# Substitutions in a minibinder against FtsE

The binder covers a largely helical surface of the bacterial cell division ATP-binding protein FtsE, where a hydrophobic patch lies among charged side chains, many of them arginines.

Target sequence: MNPAKNESRIIVDLVKVSKTYHPDIHAVSDVSLSVNRGEILFLTGRSGAGKTTILHLLNRIESPDKGVVEVAGQDLGKLSQGKMQKLRRSIGVAYQDFKLLPNRSVAQNIAIAMEVTYTRPSTIRARTRDILQRLGLEDKYHTPTSELSRGEQQRVTIARAVAGQPQLILTDEPTGNLDHETTVLVMDFLHHCNKKGATIIIATHDESIYRQTDHRVIELRAGRIVNGDPVPDDTRRHDPATTEETDNADT

Starting binder, 65 residues: MKKLSKDKQEYLLDLQKYAAENYFLDIEPPKIETEEEVYKFADKYAADSDIGKYFKKIILRIARR

Co-folded model of the target and the binder:
Amino acid sequence: MNPAKNESRIIVDLVKVSKTYHPDIHAVSDVSLSVNRGEILFLTGRSGAGKTTILHLLNRIESPDKGVVEVAGQDLGKLSQGKMQKLRRSIGVAYQDFKLLPNRSVAQNIAIAMEVTYTRPSTIRARTRDILQRLGLEDKYHTPTSELSRGEQQRVTIARAVAGQPQLILTDEPTGNLDHETTVLVMDFLHHCNKKGATIIIATHDESIYRQTDHRVIELRAGRIVNGDPVPDDTRRHDPATTEETDNADT
Amino acid sequence: MKKLSKDKQEYLLDLQKYAAENYFLDIEPPKIETEEEVYKFADKYAADSDIGKYFKKIILRIARR
């Protein structure tokens, strides 16, 4: 039996979520957002619009002051520590300023994400090489990350986030340090992960990666959704002609 | 008693810090400098939670490399 057959279509569900940092930073205000399994969603807006805070809420780095955050059908506010730790094994995260291990090689930085889940060494080696080839970093396999350019370090961060084959990938400004050619490479790689079944949320202000996309684009401003379709139009589908027989006339 | 190599000591610390950030383990990571300490802290992890039992296996694998 494949357990995935019985899972909800929605993998991320924010319901009227608010988060305020003391004293007065309303980082997220009354945000409702649903993300379908296997979707790529762009979360856009200027620096400080609330994008990073939403990613932090989805991995329970932060908890909301109001509202509910559900991931993979589970209310994060109700999960025990042990169940949240288990859920995080299926979430890959690439924050813009997430530190690499500077004295470890590129391969070691990627491998650590799989070692913490007790992945077999042969699998670790095979996945690391495949990811590095796709990200144009195979010649850096043994290179300490302290010797990399900022754009190369950013690609290693993304590689580490996807190494465990997570069902949900959260990326914060994944192309922020990249030229155009390298931006295309990273976006192609994320699309490859999505074709393999991953759900991906991309927090970005780089219009070049979402301007002509077929994927949903949700714009934040000052902690609020100001544009886009934040709740998928119809998880229940429209019931157009089959409901003509309604008995609502007796009110 | 027997000291782990400096590289193993540093990697065990790196691994524990990475796991804390990504699993939010509620344990401040100790320095593990000797083989005796490997077993002591692995047993402590396993006693604290079911997730800690998996982390015990990980620490032992690294120490034995």
């Amino acid at each position: 039996m494949n357990p995935a057959k019985n899972e909800s279509r929605i993998i991320v569900d924010l319901v009227k979520v608010s988060k305020t940092y003391h004293p007065d930073i309303h980082a997220v205000s009354d945000v409702s957002l649903s993300v379908n399994r296997g979707e790529i969603l762009f979360l856009t807006g200027r620096s400080g619009a609330g994008k990073t805070t939403i990613l932090h809420l989805l991995n329970r780095i932060e908890s909301p002051d109001k509202g509910v955050v559900e991931v993979a059908g589970q209310d994060l506010g109700k999960l025990s520590q042990g169940k949240m730790q288990k859920l995080r094994r299926s979430i890959g995260v690439a924050y813009q300023d997430f530190k690499l291990l500077p004295n470890r090689s590129v391969a070691q930085n990627i491998a650590i994400a799989m070692e913490v889940t007790y992945t077999r060494p042969s699998t670790i080696r095979a996945r690391t090489r495949d990811i590095l080839q796709r990200l144009g970093l195979e010649d850096k396999y043994h290179t300490p990350t302290s010797e990399l350019s900022r754009g190369e370090q950013q690609r290693v961060t993304i590689a580490r986030a996807v190494a465990g084959q997570p069902q949900l990938i959260l990326t914060d400004e994944p192309t922020g340090n990249l030229d155009h050619e390298t931006t295309v490479l990273v976006m192609d790689f994320l699309h490859h992960c999505n074709k393999k079944g991953a759900t991906i949320i991309i927090a970005t202000h780089d219009e070049s990666i979402y301007r002509q996309t077929d994927h949903r684009v949700i714009e934040l401003r000052a902690g609020r959704i100001v544009n886009g379709d934040p709740v998928p139009d119809d998880t229940r589908r429209h019931d157009p002609a089959t409901t003509e027989e309604t008995d609502n006339a007796d009110t | 008693m027997k000291k782990l190599s400096k590289d193993k000591q540093e990697y065990l610390l790196d691994l524990q810090k990475y796991a804390a950030e990504n699993y939010f383990l509620d344990i401040e990571p100790p320095k593990i400098e000797t083989e005796e300490e490997v077993y002591k802290f692995a047993d402590k992890y396993a006693a604290d939670s079911d997730i800690g039992k998996y982390f015990k296996k990980i620490i032992l694998r690294i120490a034995r490399r």

The binder's first helix lies across target Ile112, Ala113 and Val116, and the following loop reaches target Arg88. Its third helix meets target Glu115 and Tyr118. All structures and binding outcomes here are computed rather than measured.

Each variant makes one binder substitution in the best design so far and is compared with that design.

## 1. Glutamate 21 to glutamine

Binder Glu21, in the first helix, has no stable contact with the target. With glutamine in its place, predicted binding is essentially unchanged. Gln21 only grazes target Lys99, so the charge seems to matter little in this design. Glutamate stays.

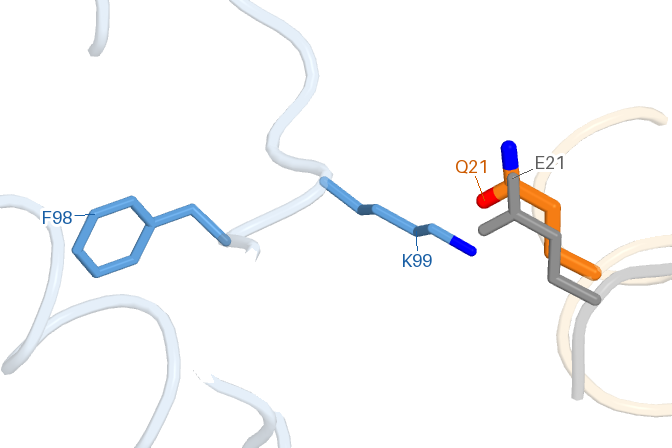
Glutamate 21 to glutamine near target Phe98 and Lys99, with the old side chain gray, the new one orange and target residues blue. These views use one predicted model apiece and draw its polar contacts as dashes; a bond that most other predictions lack is treated as absent in the text.

## 2. Phenylalanine 24 to leucine

Binder Phe24, in the loop after the first helix, rests against target Ile61 and Arg88 and forms a backbone hydrogen bond to Gln81. Leucine leaves predicted affinity about level. It keeps only the Arg88 contact, suggesting that the ring is dispensable, but offers no gain and is not adopted.

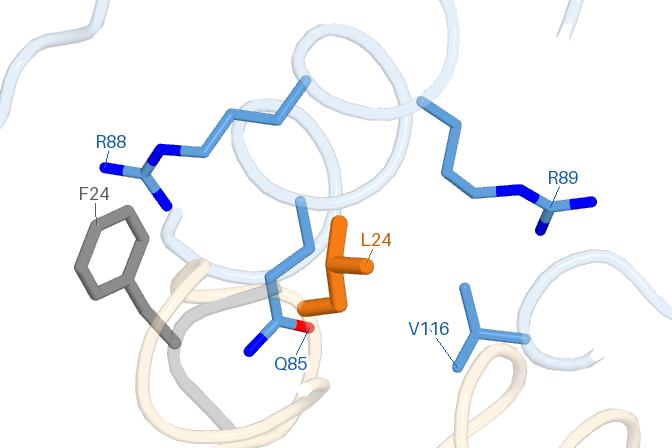
Phenylalanine 24 to leucine, the old binder overlaid on the new pose, near target Gln85, Arg88 and Arg89.

## 3. Aspartate 14 to arginine

In the binder's first helix, Asp14 touches target Leu101 and forms a salt bridge with Arg104. Predicted binding is far weaker with arginine, and the variant has no reliable modelled placement. The charge reversal probably turns attraction to target Arg104 into repulsion. Aspartate remains.

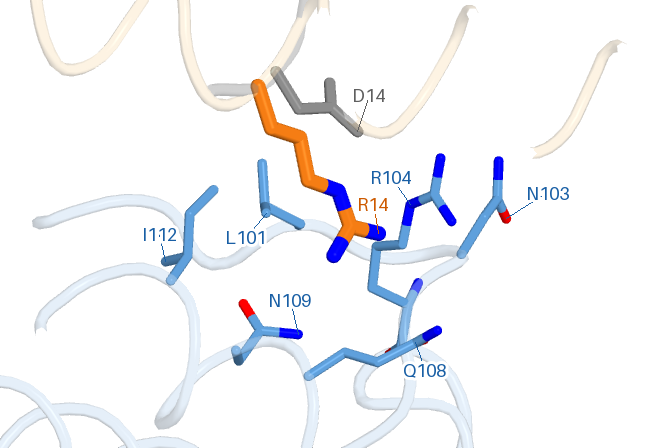
Aspartate 14 to arginine, overlaid on the earlier pose, near target Leu101 and Arg104.

## 4. Isoleucine 58 to threonine

Binder Ile58, in the third helix, lies against target Glu115, Val116 and Tyr118. The modelled interface improves with threonine, which is carried forward. Thr58 still touches target Glu115 and hydrogen-bonds to the backbone of Glu115 and Tyr118. Elsewhere, binder Ser49 meets target Gly82, and binder Phe55 meets target Val116. Threonine is branched like isoleucine, but its hydroxyl probably satisfies backbone groups that a hydrocarbon can only cover.

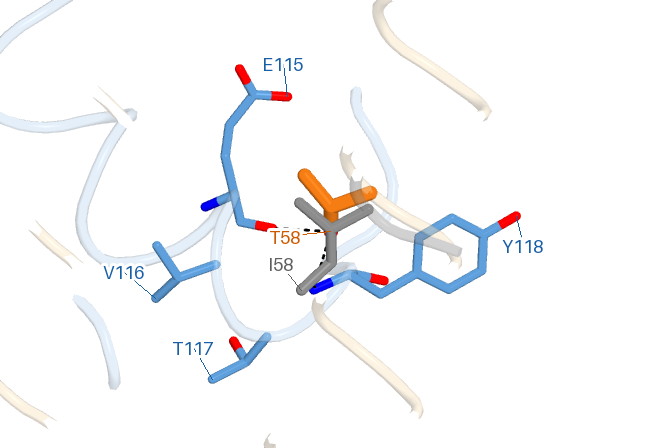
Isoleucine 58 to threonine beside target Glu115, Val116 and Tyr118.

## 5. Tyrosine 18 to phenylalanine

From the first helix, binder Tyr18 contacts target Phe98, Ile112, Ala113, Val116 and Arg160. Removing its hydroxyl makes little difference to predicted binding. Phe18 keeps all these partners except Phe98, while binder Ser49 leaves target Gly82. The ring appears to do most of the work, and tyrosine is retained.

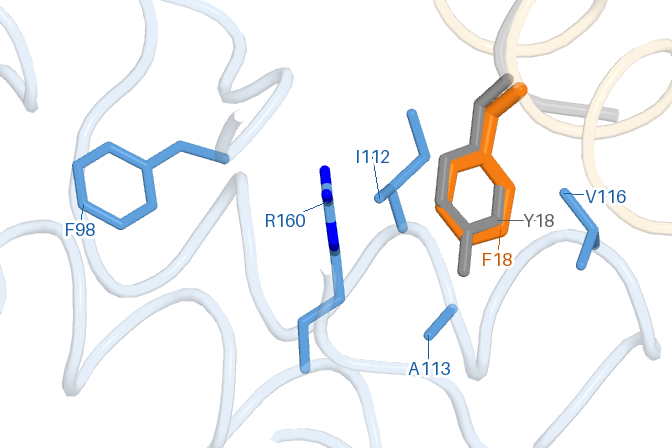
Tyrosine 18 to phenylalanine among target Phe98, Ile112, Val116 and Arg160.

## 6. Tyrosine 18 to arginine

Arginine now replaces the same binder ring on the patch around target Ile112 and Val116. Predicted affinity is much lower, and no dependable bound arrangement emerges. A positive charge probably fits poorly between hydrophobic side chains and target Arg160, so Tyr18 stays.

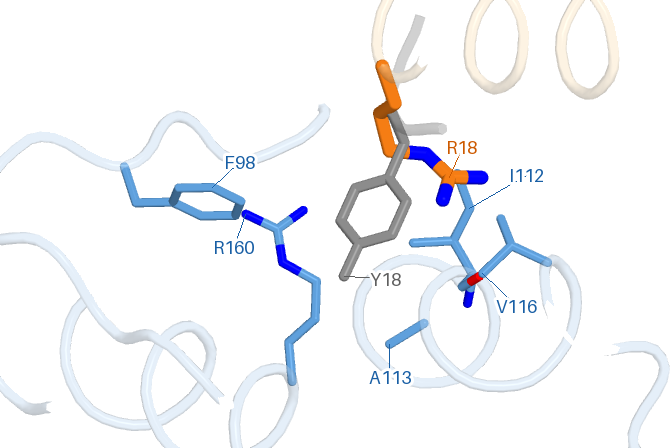
Tyrosine 18 to arginine, overlaid on the earlier pose, near target Phe98, Ile112 and Arg160.

## 7. Isoleucine 51 to phenylalanine

Binder Ile51, in the third helix, touches target Gln85, Arg89, Val116 and Thr117. Phenylalanine gives stronger predicted binding and joins Thr58 in the best design so far. Phe51 itself contacts only target Val116, but binder Glu21 gains a salt bridge to target Lys99. The backbone hydrogen bond of binder Tyr23 moves from target Arg88 to Gln85, and binder Ser49 loses target Gly82. The benefit may therefore come from the larger ring resettling the wider interface.

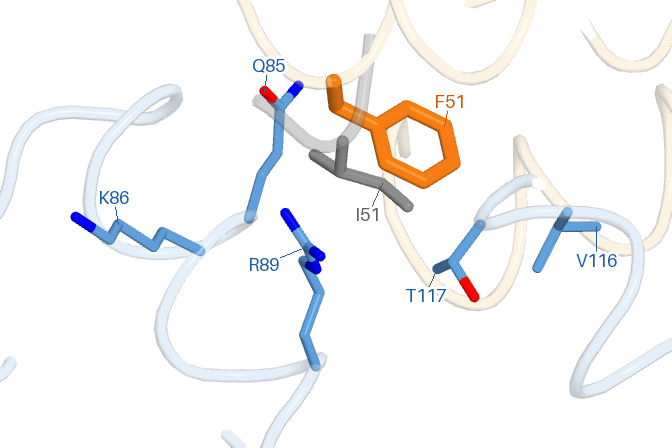
Isoleucine 51 to phenylalanine near target Gln85, Arg89, Val116 and Thr117.

## 8. Tyrosine 18 to glutamine

Binder Tyr18 now sits against target Ile112, Ala113, Val116 and Arg160. With glutamine, the modelled interface deteriorates sharply. Gln18 still touches target Ile112 and Val116 and hydrogen-bonds to Arg160, but loses Ala113. Among other shifts, binder Glu21 loses its salt bridge. A new hydrogen bond apparently cannot repay the loss of aromatic packing, and the variant is dropped.

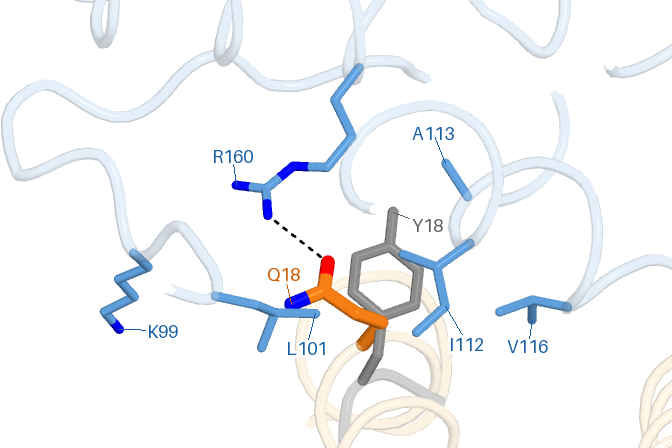
Tyrosine 18 to glutamine among target Ile112, Ala113, Val116 and Arg160.

## 9. Tyrosine 18 to arginine, with Phe51

Arginine again replaces binder Tyr18 over target Ile112, Ala113 and Val116, this time with binder Phe51 present. Predicted binding is far weaker, and the binder cannot be placed with confidence. The likely mismatch between charge and patch persists, and tyrosine is kept.

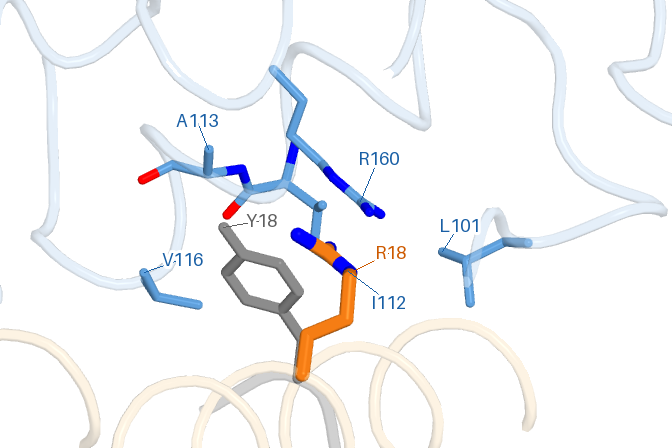
Tyrosine 18 to arginine, overlaid on the earlier pose, near target Leu101, Val116 and Arg160.

## 10. Leucine 25 to histidine

Binder loop residue Leu25 leans on target Arg88. Histidine lowers predicted affinity and is set aside. His25 keeps that contact, hydrogen-bonds to target Arg88 and reaches target Ile61, while the backbone of binder Tyr23 switches from target Gln85 to Arg88. These contacts do not readily explain the loss.

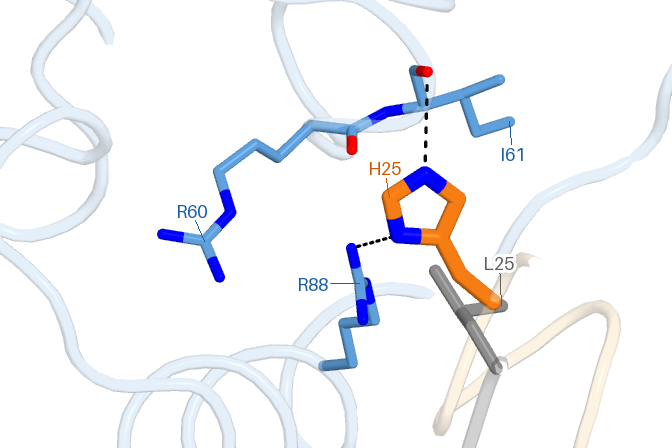
Leucine 25 to histidine beside target Arg60, Ile61 and Arg88.

## 11. Isoleucine 62 to tyrosine

Late in the third helix, binder Ile62 just brushes target Glu115. Predicted binding is weaker with tyrosine, so isoleucine remains. Tyr62 both lies against that glutamate and hydrogen-bonds to it, which leaves the decline unexplained by contacts alone.

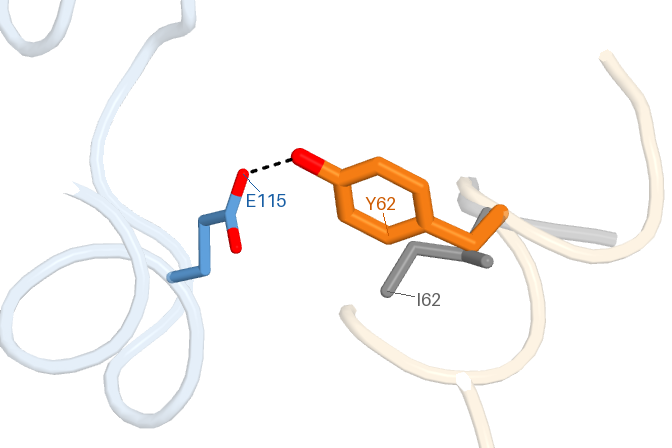
Isoleucine 62 to tyrosine beside target Glu115.

## 12. Arginine 61 to glutamate

Binder Arg61 extends from the third helix along target Tyr118 and Pro121 and hydrogen-bonds to the backbone of Thr119. The modelled interface deteriorates with glutamate, which keeps only the Tyr118 contact. Its shorter reach and inability to donate a side-chain hydrogen bond are plausible causes. Arginine stays.

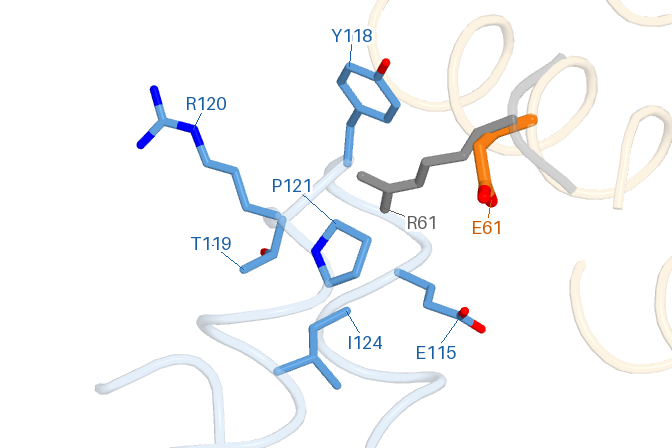
Arginine 61 to glutamate near target Tyr118, Thr119 and Pro121.

## 13. Tyrosine 23 to asparagine

At the end of the first helix, binder Tyr23 rests against target Gln85, Arg88 and Arg89, with a backbone hydrogen bond to Gln85. Predicted affinity is lower with asparagine, which is not kept. Asn23 confines its packing and backbone bond to target Arg88. Binder Phe24 gains contacts with target Gln85 and Arg89, but binder Glu21 loses its salt bridge. The small amide probably cannot replace the ring's broad surface.

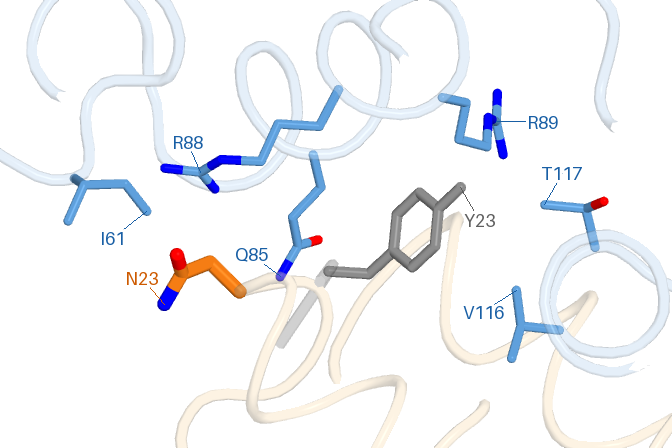
Tyrosine 23 to asparagine near target Gln85, Arg88 and Arg89.

## 14. Tyrosine 23 to threonine

Threonine takes the place of the same binder ring beside target Gln85, Arg88 and Arg89. Predicted binding becomes much weaker, and Tyr23 is retained. Thr23 hydrogen-bonds to target Arg88 through both backbone and side chain, but the packing disappears. That loss, perhaps compounded by threonine's low helix propensity, may explain why it fares worse than asparagine.

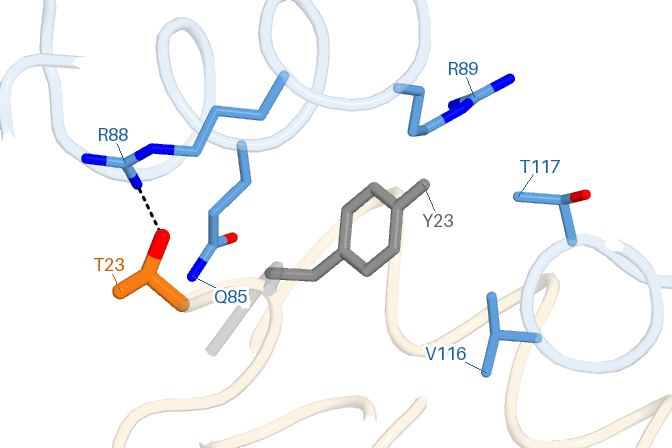
Tyrosine 23 to threonine near target Gln85, Arg88 and Arg89.

## 15. Alanine 19 to phenylalanine

Binder Ala19, in the first helix, makes only glancing contact with target Val116. The modelled interface deteriorates greatly with phenylalanine. Phe19 presses on that valine, while binder Leu15 and Tyr18 lose contact with it and binder Glu21 loses its salt bridge. The ring seems to wedge its neighbors away, outweighing new third-helix contacts with target Glu115. Alanine stays.

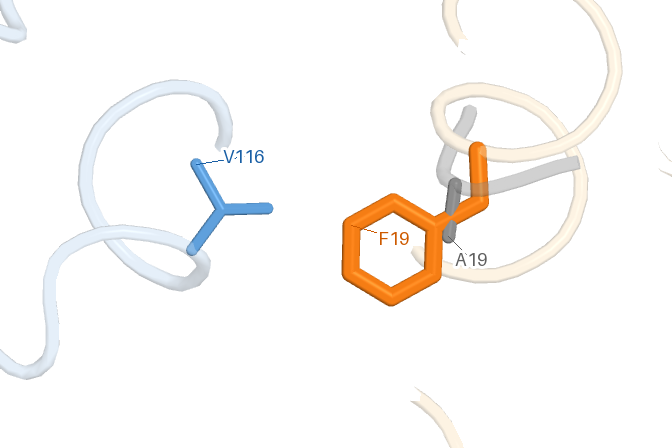
Alanine 19 to phenylalanine beside target Val116.

## 16. Threonine 58 to histidine

Binder Thr58 hydrogen-bonds to the target backbone at Glu115 and Tyr118. Histidine gives far lower predicted affinity and is discarded. His58 touches target Tyr118 but makes neither bond, and among other rearrangements binder Arg61 loses its bond to target Thr119. The bulkier ring probably holds the third helix off this stretch of backbone.

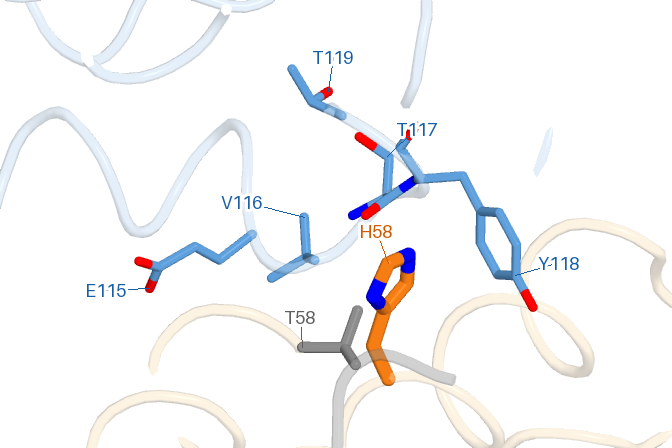
Threonine 58 to histidine near target Glu115, Tyr118 and Thr119.

## 17. Tyrosine 54 to asparagine

Binder Tyr54, in the third helix, contacts target Arg89, Thr117 and Tyr118. Predicted binding is stronger with asparagine, which is adopted. Asn54 keeps only the Tyr118 contact, but binder Asn22 gains backbone and side-chain hydrogen bonds to target Arg88, and binder Phe24 reaches target Met84. Removing bulk may let the end of the first helix and its loop settle more closely.

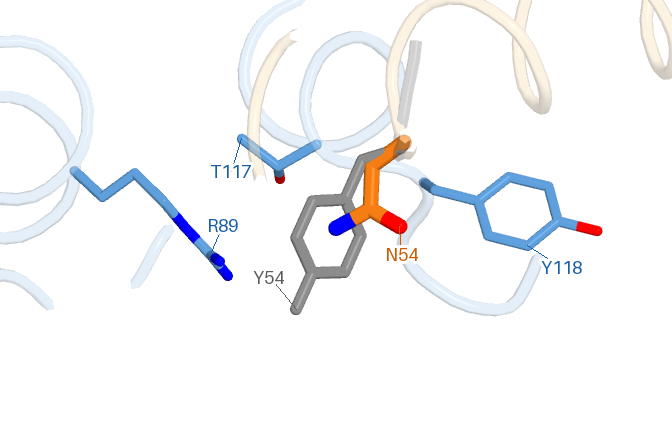
Tyrosine 54 to asparagine near target Arg89, Thr117 and Tyr118.

## The final design and the target's preferences

The best design overall combines isoleucine 58 to threonine, isoleucine 51 to phenylalanine and tyrosine 54 to asparagine. Its predicted binding is far stronger than that of the start, and its interface is modelled with confidence.

Final binder: MKKLSKDKQEYLLDLQKYAAENYFLDIEPPKIETEEEVYKFADKYAADSDFGKNFKKTILRIARR

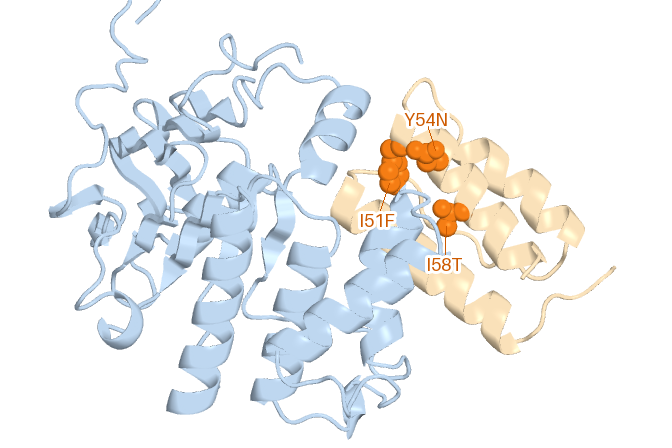
The final complex, with the target pale blue, the binder pale orange and side chains that differ from the start as orange spheres.

Along the binder's first helix, the predictions favor aspartate at 14 facing target Arg104, an aromatic ring at 18 on the hydrophobic patch, a small residue at 19, and tyrosine at 23 against target Arg88 and Arg89. Binder Asp7, Tyr11 and Leu15 also line the interface, although no variant tests them. In the following loop, position 24 accepts phenylalanine or leucine, and 25 prefers leucine to histidine.

Along the third helix, they favor phenylalanine at 51, asparagine over tyrosine at 54, and threonine at 58 and arginine at 61 to hydrogen-bond with the target backbone. They disfavor arginine at 14 or 18, glutamate at 61, bulky rings at 19, 58 or 62, and trading the aromatic packing at 18 or 23 for a smaller polar side chain, even one that adds a hydrogen bond.